# Side-chain replacements in a minibinder against RimM

The target was ribosome maturation factor RimM from a Marinimicrobia bacterium.

Target sequence: MNSNSKHSLDNFIPIGKIIKPKGLKGEVKVFLYNTDSNSVKEDIDFFINSKKECFDSYKLERFYKTSKYHLLKFHDIDDRDKAFNICDKKLYVLREDLNGAKGTYLVDLIGFFVKDEFGKNCGKVIDVINLPTNNALLINCENKEIMIPIIDQFIKLFDYENELIVVKNSSVFLEEC

Starting binder: MSREEFRRRIRRLRRILERMFRRVIEEYEESLSEGGGDDFISPDIYYENILFYYDALEYLDRL

This is the structural model for those sequences.
């Protein structure tokens, strides 16, 4: 497991969050912010911020994609205990390994409309806030600003083609609308 | 960004987070006292949201 402190902090680009172990052999469930990007490739380095400003490097062994979630197996993460140690953390790649197309960066979400699963208007993204554990959407909903974490429990999908975010479990944070 | 603009931005974000943190705690406590039902929201959902606001506020206080 390698720490890569030679890279500037702004070169680590968050592409998702590792959710939980799957099985006993080191696989993990991941929530990817853009499922249509080719950000997950077997020939690039992946990074996890395990401590303040310390990024540990990982090589991908296997990637399995489904319509609902994605599984990753990293080299040297070969049991459930090791898998637990990387869960609930953001997953990064280097900026140089991304093509920069629309949808590559979380800031590309600024200006997107927000709706819940039932089609109810929940406002518009006005900013994306960088936070250590979860990045967040700052949303303006009828002159009230709300902030929600970018996590699987609240994000059903990012529709980059229609500039739309569909949220779920929204009654937890939209009650004041 | 100027130092003044940065501090103003931090105060704004902190106010938003404090309001939402207080609200989600109140809603969780209300859900417990109402005893659940068909529109029950799992405690894990409330916990995840509460933890997010707590961690975000703690981070902003250190800036």
């Amino acid at each position: 497991m390698n720490s890569n402190s030679k890279h500037s902090l702004d070169n680590f680009i968050p592409i998702g969050k590792i959710i939980k172990p799957k099985g006993l052999k080191g696989e993990v469930k991941v929530f990817l912010y853009n499922t249509d990007s080719n950000s997950v490739k077997e020939d690039i380095d992946f990074f996890i911020n395990s401590k303040k400003e310390c990024f540990d490097s990982y090589k991908l062994e296997r990637f399995y994609k489904t319509s609902k979630y994605h599984l990753l197996k990293f080299h040297d993460i070969d049991d459930r205990d090791k898998a637990f140690n990387i869960c609930d953390k953001k997953l990064y790649v280097l900026r140089e390994d991304l093509n920069g197309a629309k949808g590559t960066y979380l800031v590309d979400l600024i200006g997107f409309f927000v709706k819940d699963e039932f089609g109810k208007n929940c406002g518009k993204v006005i900013d994306v806030i960088n936070l250590p554990t979860n990045n967040a959407l700052l949303i303006n909903c009828e002159n009230k600003e709300i902030m929600i974490p970018i996590i699987d429990q609240f994000i059903k999908l990012f529709d980059y083609e229609n500039e739309l975010i569909v949220v779920k479990n929204s009654s937890v944070f939209l009650e004041e609308c | 960004m100027s130092r003044e603009e940065f501090r103003r931005r931090i105060r704004r974000l902190r106010r938003i987070l404090e309001r939402m943190f207080r609200r989600v705690i109140e809603e969780y406590e209300e859900s417990l006292s109402e005893g659940g039902g068909d529109d029950f929201i799992s405690p894990d959902i409330y916990y995840e949201n509460i933890l997010f606001y707590y961690d975000a506020l703690e981070y902003l206080d250190r800036l």

All structures and binding outcomes described here were predicted by computation, and none was measured in an assay.

## R9N/F52L

The R9N/F52L mutant scored far below the starting design and could not be placed reliably on the target. Originally, R9 in the binder's first helix formed a salt bridge with target D127, while F52 in the second lay against target L131, N134, A136, I148 and P149. Losing either the charge or the broad ring could have been responsible. The starting sequence remained the working design.

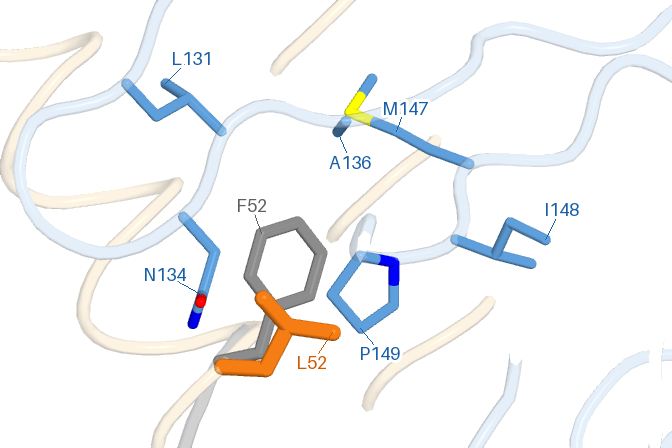
F52L laid onto the earlier pose, with the old side chain gray, the new one orange, and target residues including L131, I148 and P149 blue. Only one of the repeated predictions is pictured each time, with dashes for its possible hydrogen bonds; the description keeps to bonds found in a majority of the models.

## R19K/E48K

Predicted binding was weaker with R19K/E48K. Binder position 19 traded a hydrogen bond to the backbone of target E145 for a salt bridge with E176. Binder E48 had sat near the like charge of target D88, whereas K48 only grazed T133 and N134 in a shifted pose. The charges looked better matched, yet brought no net benefit, and the pair was dropped.

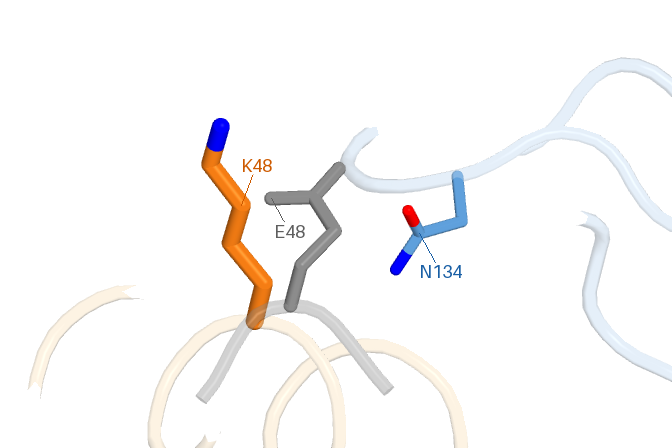
E48K near target N134, with the old binder laid onto the new pose.

## F52Y/Y59H

F52Y/Y59H was expected to hurt badly, and no dependable binding arrangement emerged. Tyrosine added a hydroxyl to the binder's F52 ring, which may have been hard to accommodate on a largely nonpolar patch. Histidine put a smaller, more polar ring where binder Y59 had covered target L131 and P132.

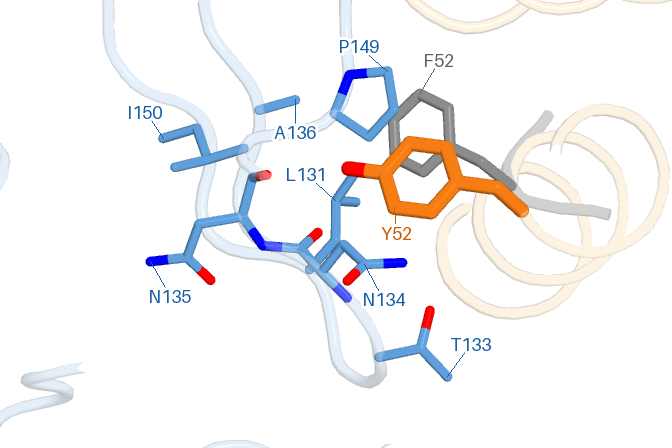
F52Y laid onto the earlier pose, near target L131, N134, A136 and P149.

## L13Q/Y59W

The predicted effect of L13Q/Y59W was strongly negative, leaving the binder's placement uncertain. Binder L13 had rested on target I129 and M147, hydrophobic neighbors poorly suited to glutamine's amide. Tryptophan might also have fitted awkwardly beside target L131 and P132, but the two effects could not be separated.

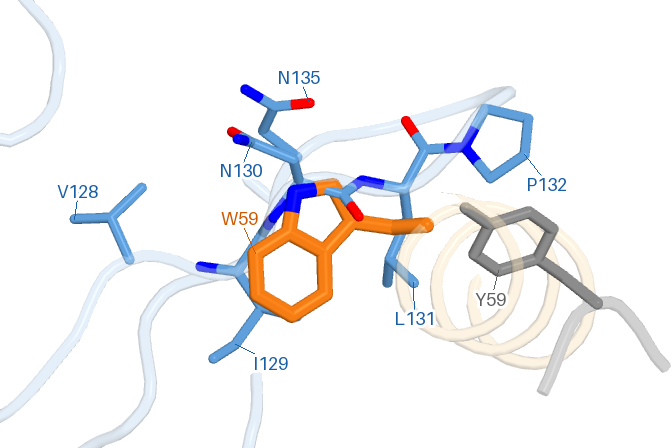
Y59W laid onto the earlier pose, near target I129, L131 and P132.

## P43A

P43A was expected to be a stronger binder and became the working design. Neither proline nor alanine at this site in the second helix kept contact with the target. Elsewhere, binder I16 gained packing against target L138, binder V24 reached target V172, and binder E48 formed a hydrogen bond with target Q153. Proline restricts the backbone, so alanine may have let the helices settle differently.

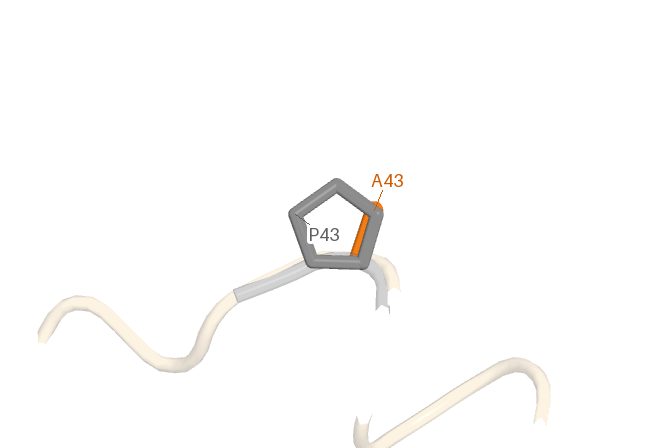
P43A, with no target residue close enough to be drawn.

## R9Q

With R9Q alone, predicted binding was much weaker. The salt bridge to target D127 disappeared, and the binder adopted a different pose, in which Q9 touched target M147 and hydrogen-bonded to the backbone of E145 and M147. Shorter, neutral glutamine apparently could not maintain a link to D127 that had helped orient the first helix.

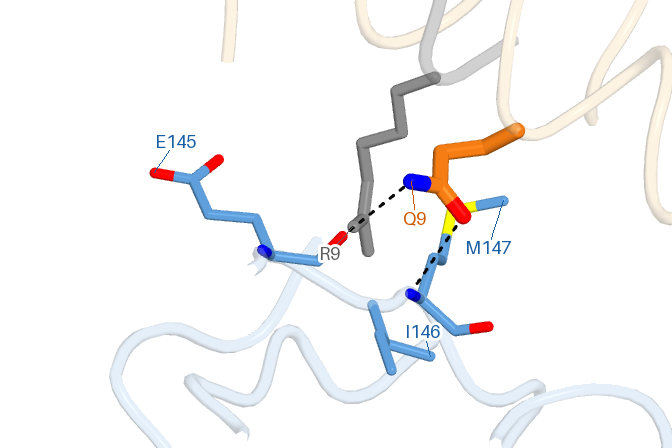
R9Q near target E145, I146 and M147, with the old binder laid onto the new pose.

## R23G/F52M

R23G/F52M scored far below the working design and yielded no trustworthy pose. Binder R23 had leaned on target E175 and hydrogen-bonded to the backbone of L174. Glycine removed that side chain and may have loosened the helix, while flexible methionine probably made a poor substitute for the binder's flat F52 ring.

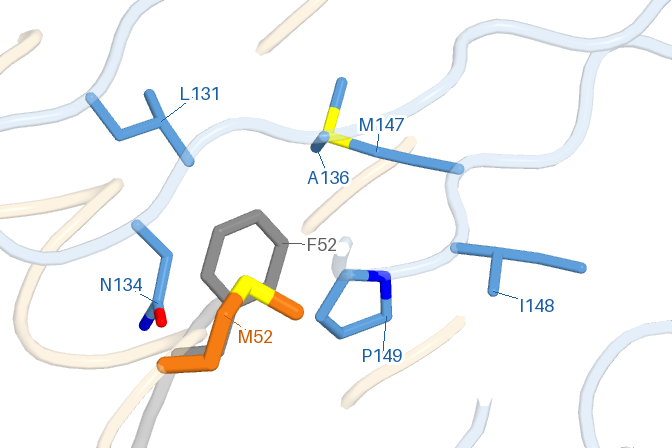
F52M near target L131, N134, A136, I148 and P149.

## L13I/Y59L

The L13I/Y59L mutant was expected to be a much weaker binder, and its position on the target was unresolved. Both new residues were hydrophobic, which suggested that shape mattered too. Isoleucine, branching closer to the backbone, may have fitted target I129 and M147 less well, and leucine offered no ring to target L131 and P132.

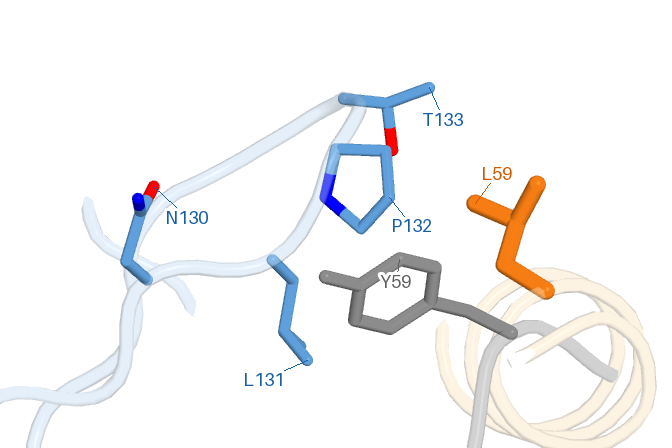
Y59L near target N130, L131, P132 and T133.

## I16V

I16V left predicted binding about the same and was not kept. The smaller valine still met target E145 and I146 but no longer reached L138 or M147, and binder V24 lost touch with target V172. Those lost contacts seemed to contribute little.

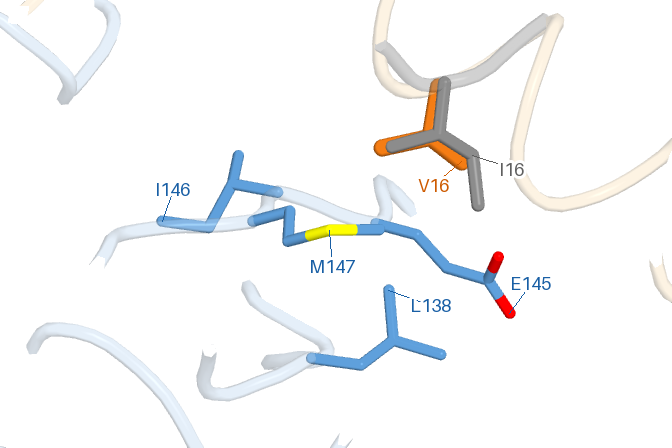
I16V beside target L138, E145, I146 and M147.

## R23L/Y53L

R23L/Y53L had a large negative predicted effect. Binder R23 and Y53 had hydrogen-bonded to the target backbone at L174 and M147, respectively, which leucine side chains cannot do. L23 merely brushed target N169, and L53 found no lasting partner. The pose moved, and the salt bridges to target D127 and E145 were lost as well.

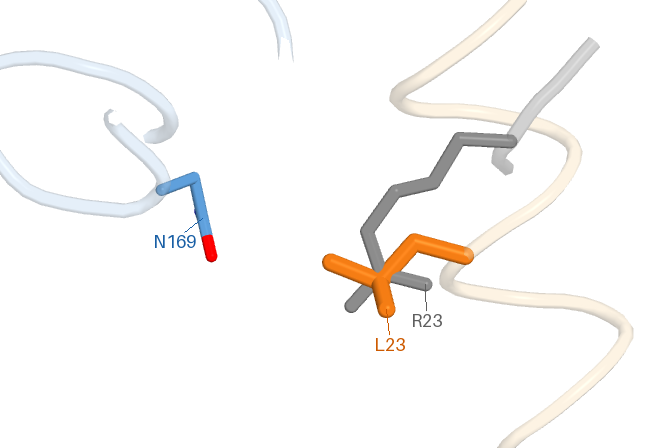
R23L near target N169, with the old binder laid onto the new pose.

## R9Y/E27L

R9Y/E27L scored above the working design, and both replacements were carried forward with P43A. Binder Y9 held target D127 through a hydrogen bond in place of the salt bridge, so a positive charge appeared unnecessary there. Farther along the first helix, E27 had only skimmed target S171 and V172, whereas L27 settled against V172, a natural partner for a nonpolar side chain. Either replacement could have supplied the gain.

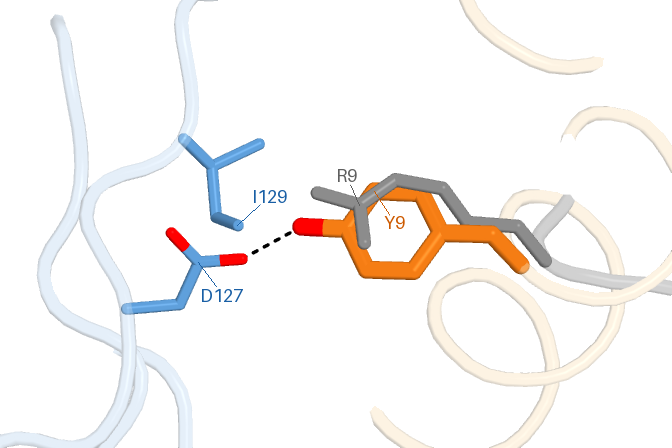
R9Y beside target D127 and I129.

## M20L/L27Y

Predicted binding was far weaker for M20L/L27Y. Binder M20 had spanned target I146, M147 and F173, but leucine failed to reach F173. Binder Y27 still touched target V172, while binder F52 lost target I148. Methionine's long, unbranched chain may have been needed, although the added bulk at position 27 could also have contributed.

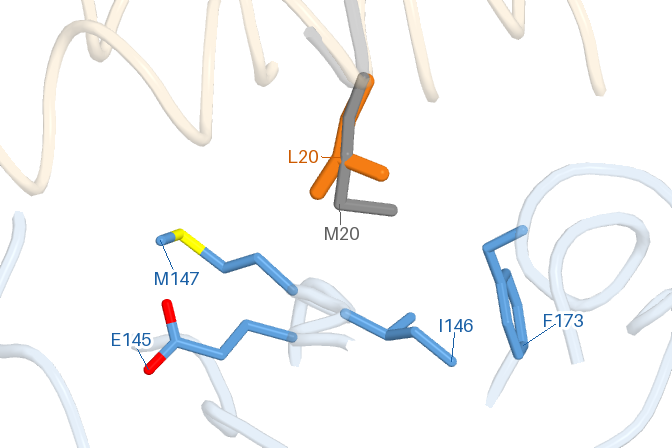
M20L beside target E145, I146, M147 and F173.

## N49L/L51Y

N49L/L51Y was expected to help, and the pair joined the working design. In the binder's second helix, N49 had contacted target F154 and V172, and leucine extended that reach to P149 and F173. A nonpolar side chain plausibly suited this hydrophobic patch better than an amide. Binder position 51 made no persistent target contact before or after, though an indirect contribution remained possible.

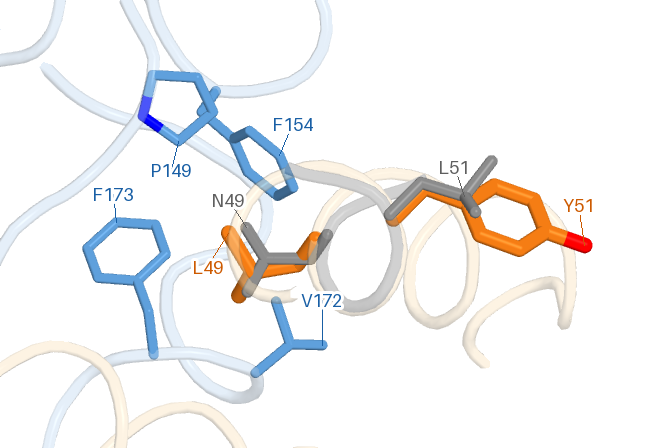
N49L and L51Y, shown with target P149, F154, V172 and F173.

## M20F

The single replacement M20F scored far below the new working design. Phenylalanine retained target F173 but gave up I146 and M147, and binder L49 lost target P149. New hydrogen bonds from binder D55 to target T133 did not compensate. The rigid ring probably could not follow the surface as methionine had.

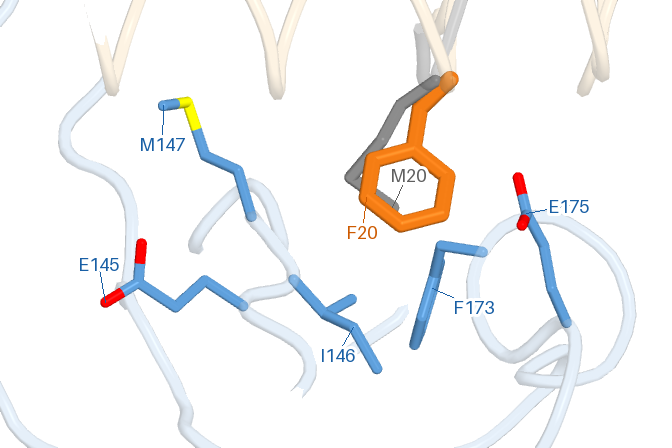
M20F among target residues including I146, M147 and F173.

## L13I/E48Q

For L13I/E48Q, the predicted effect was negative. Binder I13 kept leucine's partners, target I129 and M147. Binder E48 by now lay along target I151, Q153 and F154, of which glutamine retained only Q153. Binder F52 also slipped off target I148, so one or both of these conservative replacements seemed to disturb the wider fit.

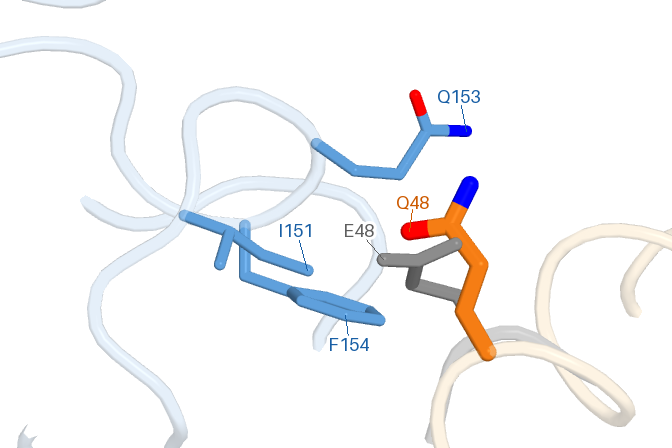
E48Q near target I151, Q153 and F154.

## L17F/F52M

L17F/F52M was expected to hurt considerably. Binder F17 added target L131 to leucine's contact with M147, but binder M52 lost target A136 and I148. The pose shifted, and binder I16 and M20 both left target I146. Crowding at position 17, loss of the ring at 52, or both may have displaced the helices.

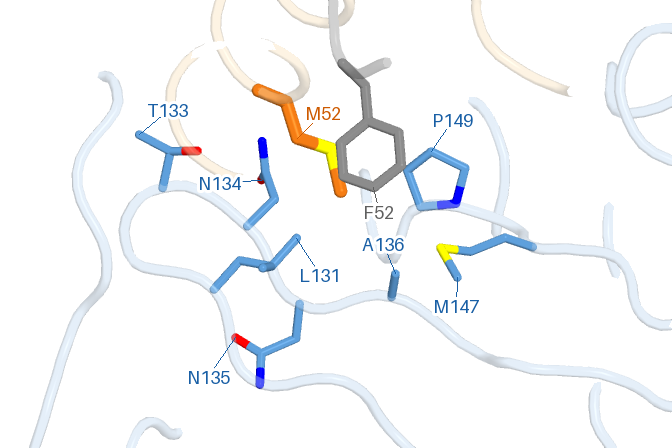
F52M among target residues including L131, N134, A136 and P149.

## L49W/Y59V

L49W/Y59V was expected to be a weaker binder and was set aside. Binder W49 gave up target V172 but gained I148, S170 and a hydrogen bond to the backbone of N169. Binder V59 kept target P132 and lost L131. Tryptophan's broader reach may have been outweighed by that loss, or its bulk may itself have disrupted packing around target V172.

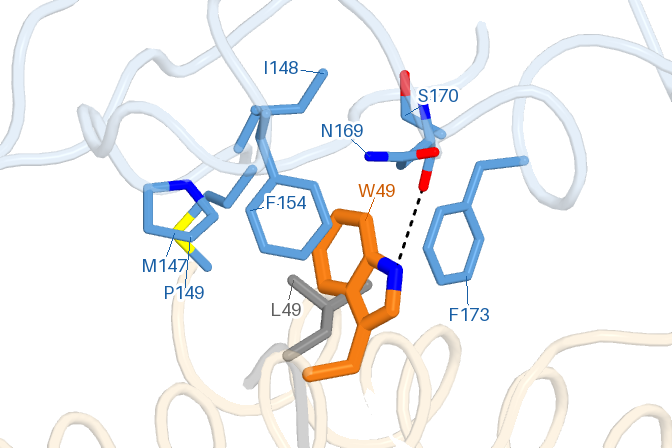
L49W among target residues including I148, F154, N169 and F173.

## The final design and what the predictions favored

The best design combined R9Y/E27L/P43A/N49L/L51Y. Its predicted binding was far stronger than that of the starting design, and its interface was modelled with confidence.

Final binder: MSREEFRRYIRRLRRILERMFRRVIELYEESLSEGGGDDFISADIYYELIYFYYDALEYLDRL

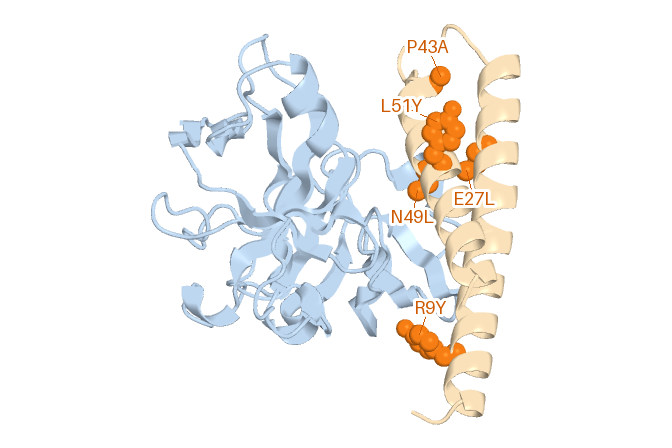
The final complex, with the target pale blue, the binder pale orange, and side chains that differ from the start as orange spheres.

The predictions favored a closely fitted hydrophobic center. On the binder's first helix, that meant leucines at 13 and 17 against target M147, flexible methionine at 20 bridging target I146, M147 and F173, and leucine at 27 on target V172. Position 16 accepted isoleucine or valine. On the second helix, they favored leucine at 49 against target F154, V172 and F173, phenylalanine at 52 over target A136, I148 and P149, and tyrosine at 59 beside target L131 and P132. Away from the interface, alanine was preferred to proline at 43.

Around that center, the favored design kept polar links: binder Y9 to target D127, binder R12 and R19 to target E145, and binder Y53 to the backbone of target M147, with binder R23 resting on target E175.

The clearest replacements to avoid were glutamine at binder position 9 and phenylalanine at 20, each tried alone. Every mutant that altered binder L13, R23, E48, F52, Y53 or Y59 also had weaker predicted binding, although those replacements always came in pairs, leaving their individual costs uncertain.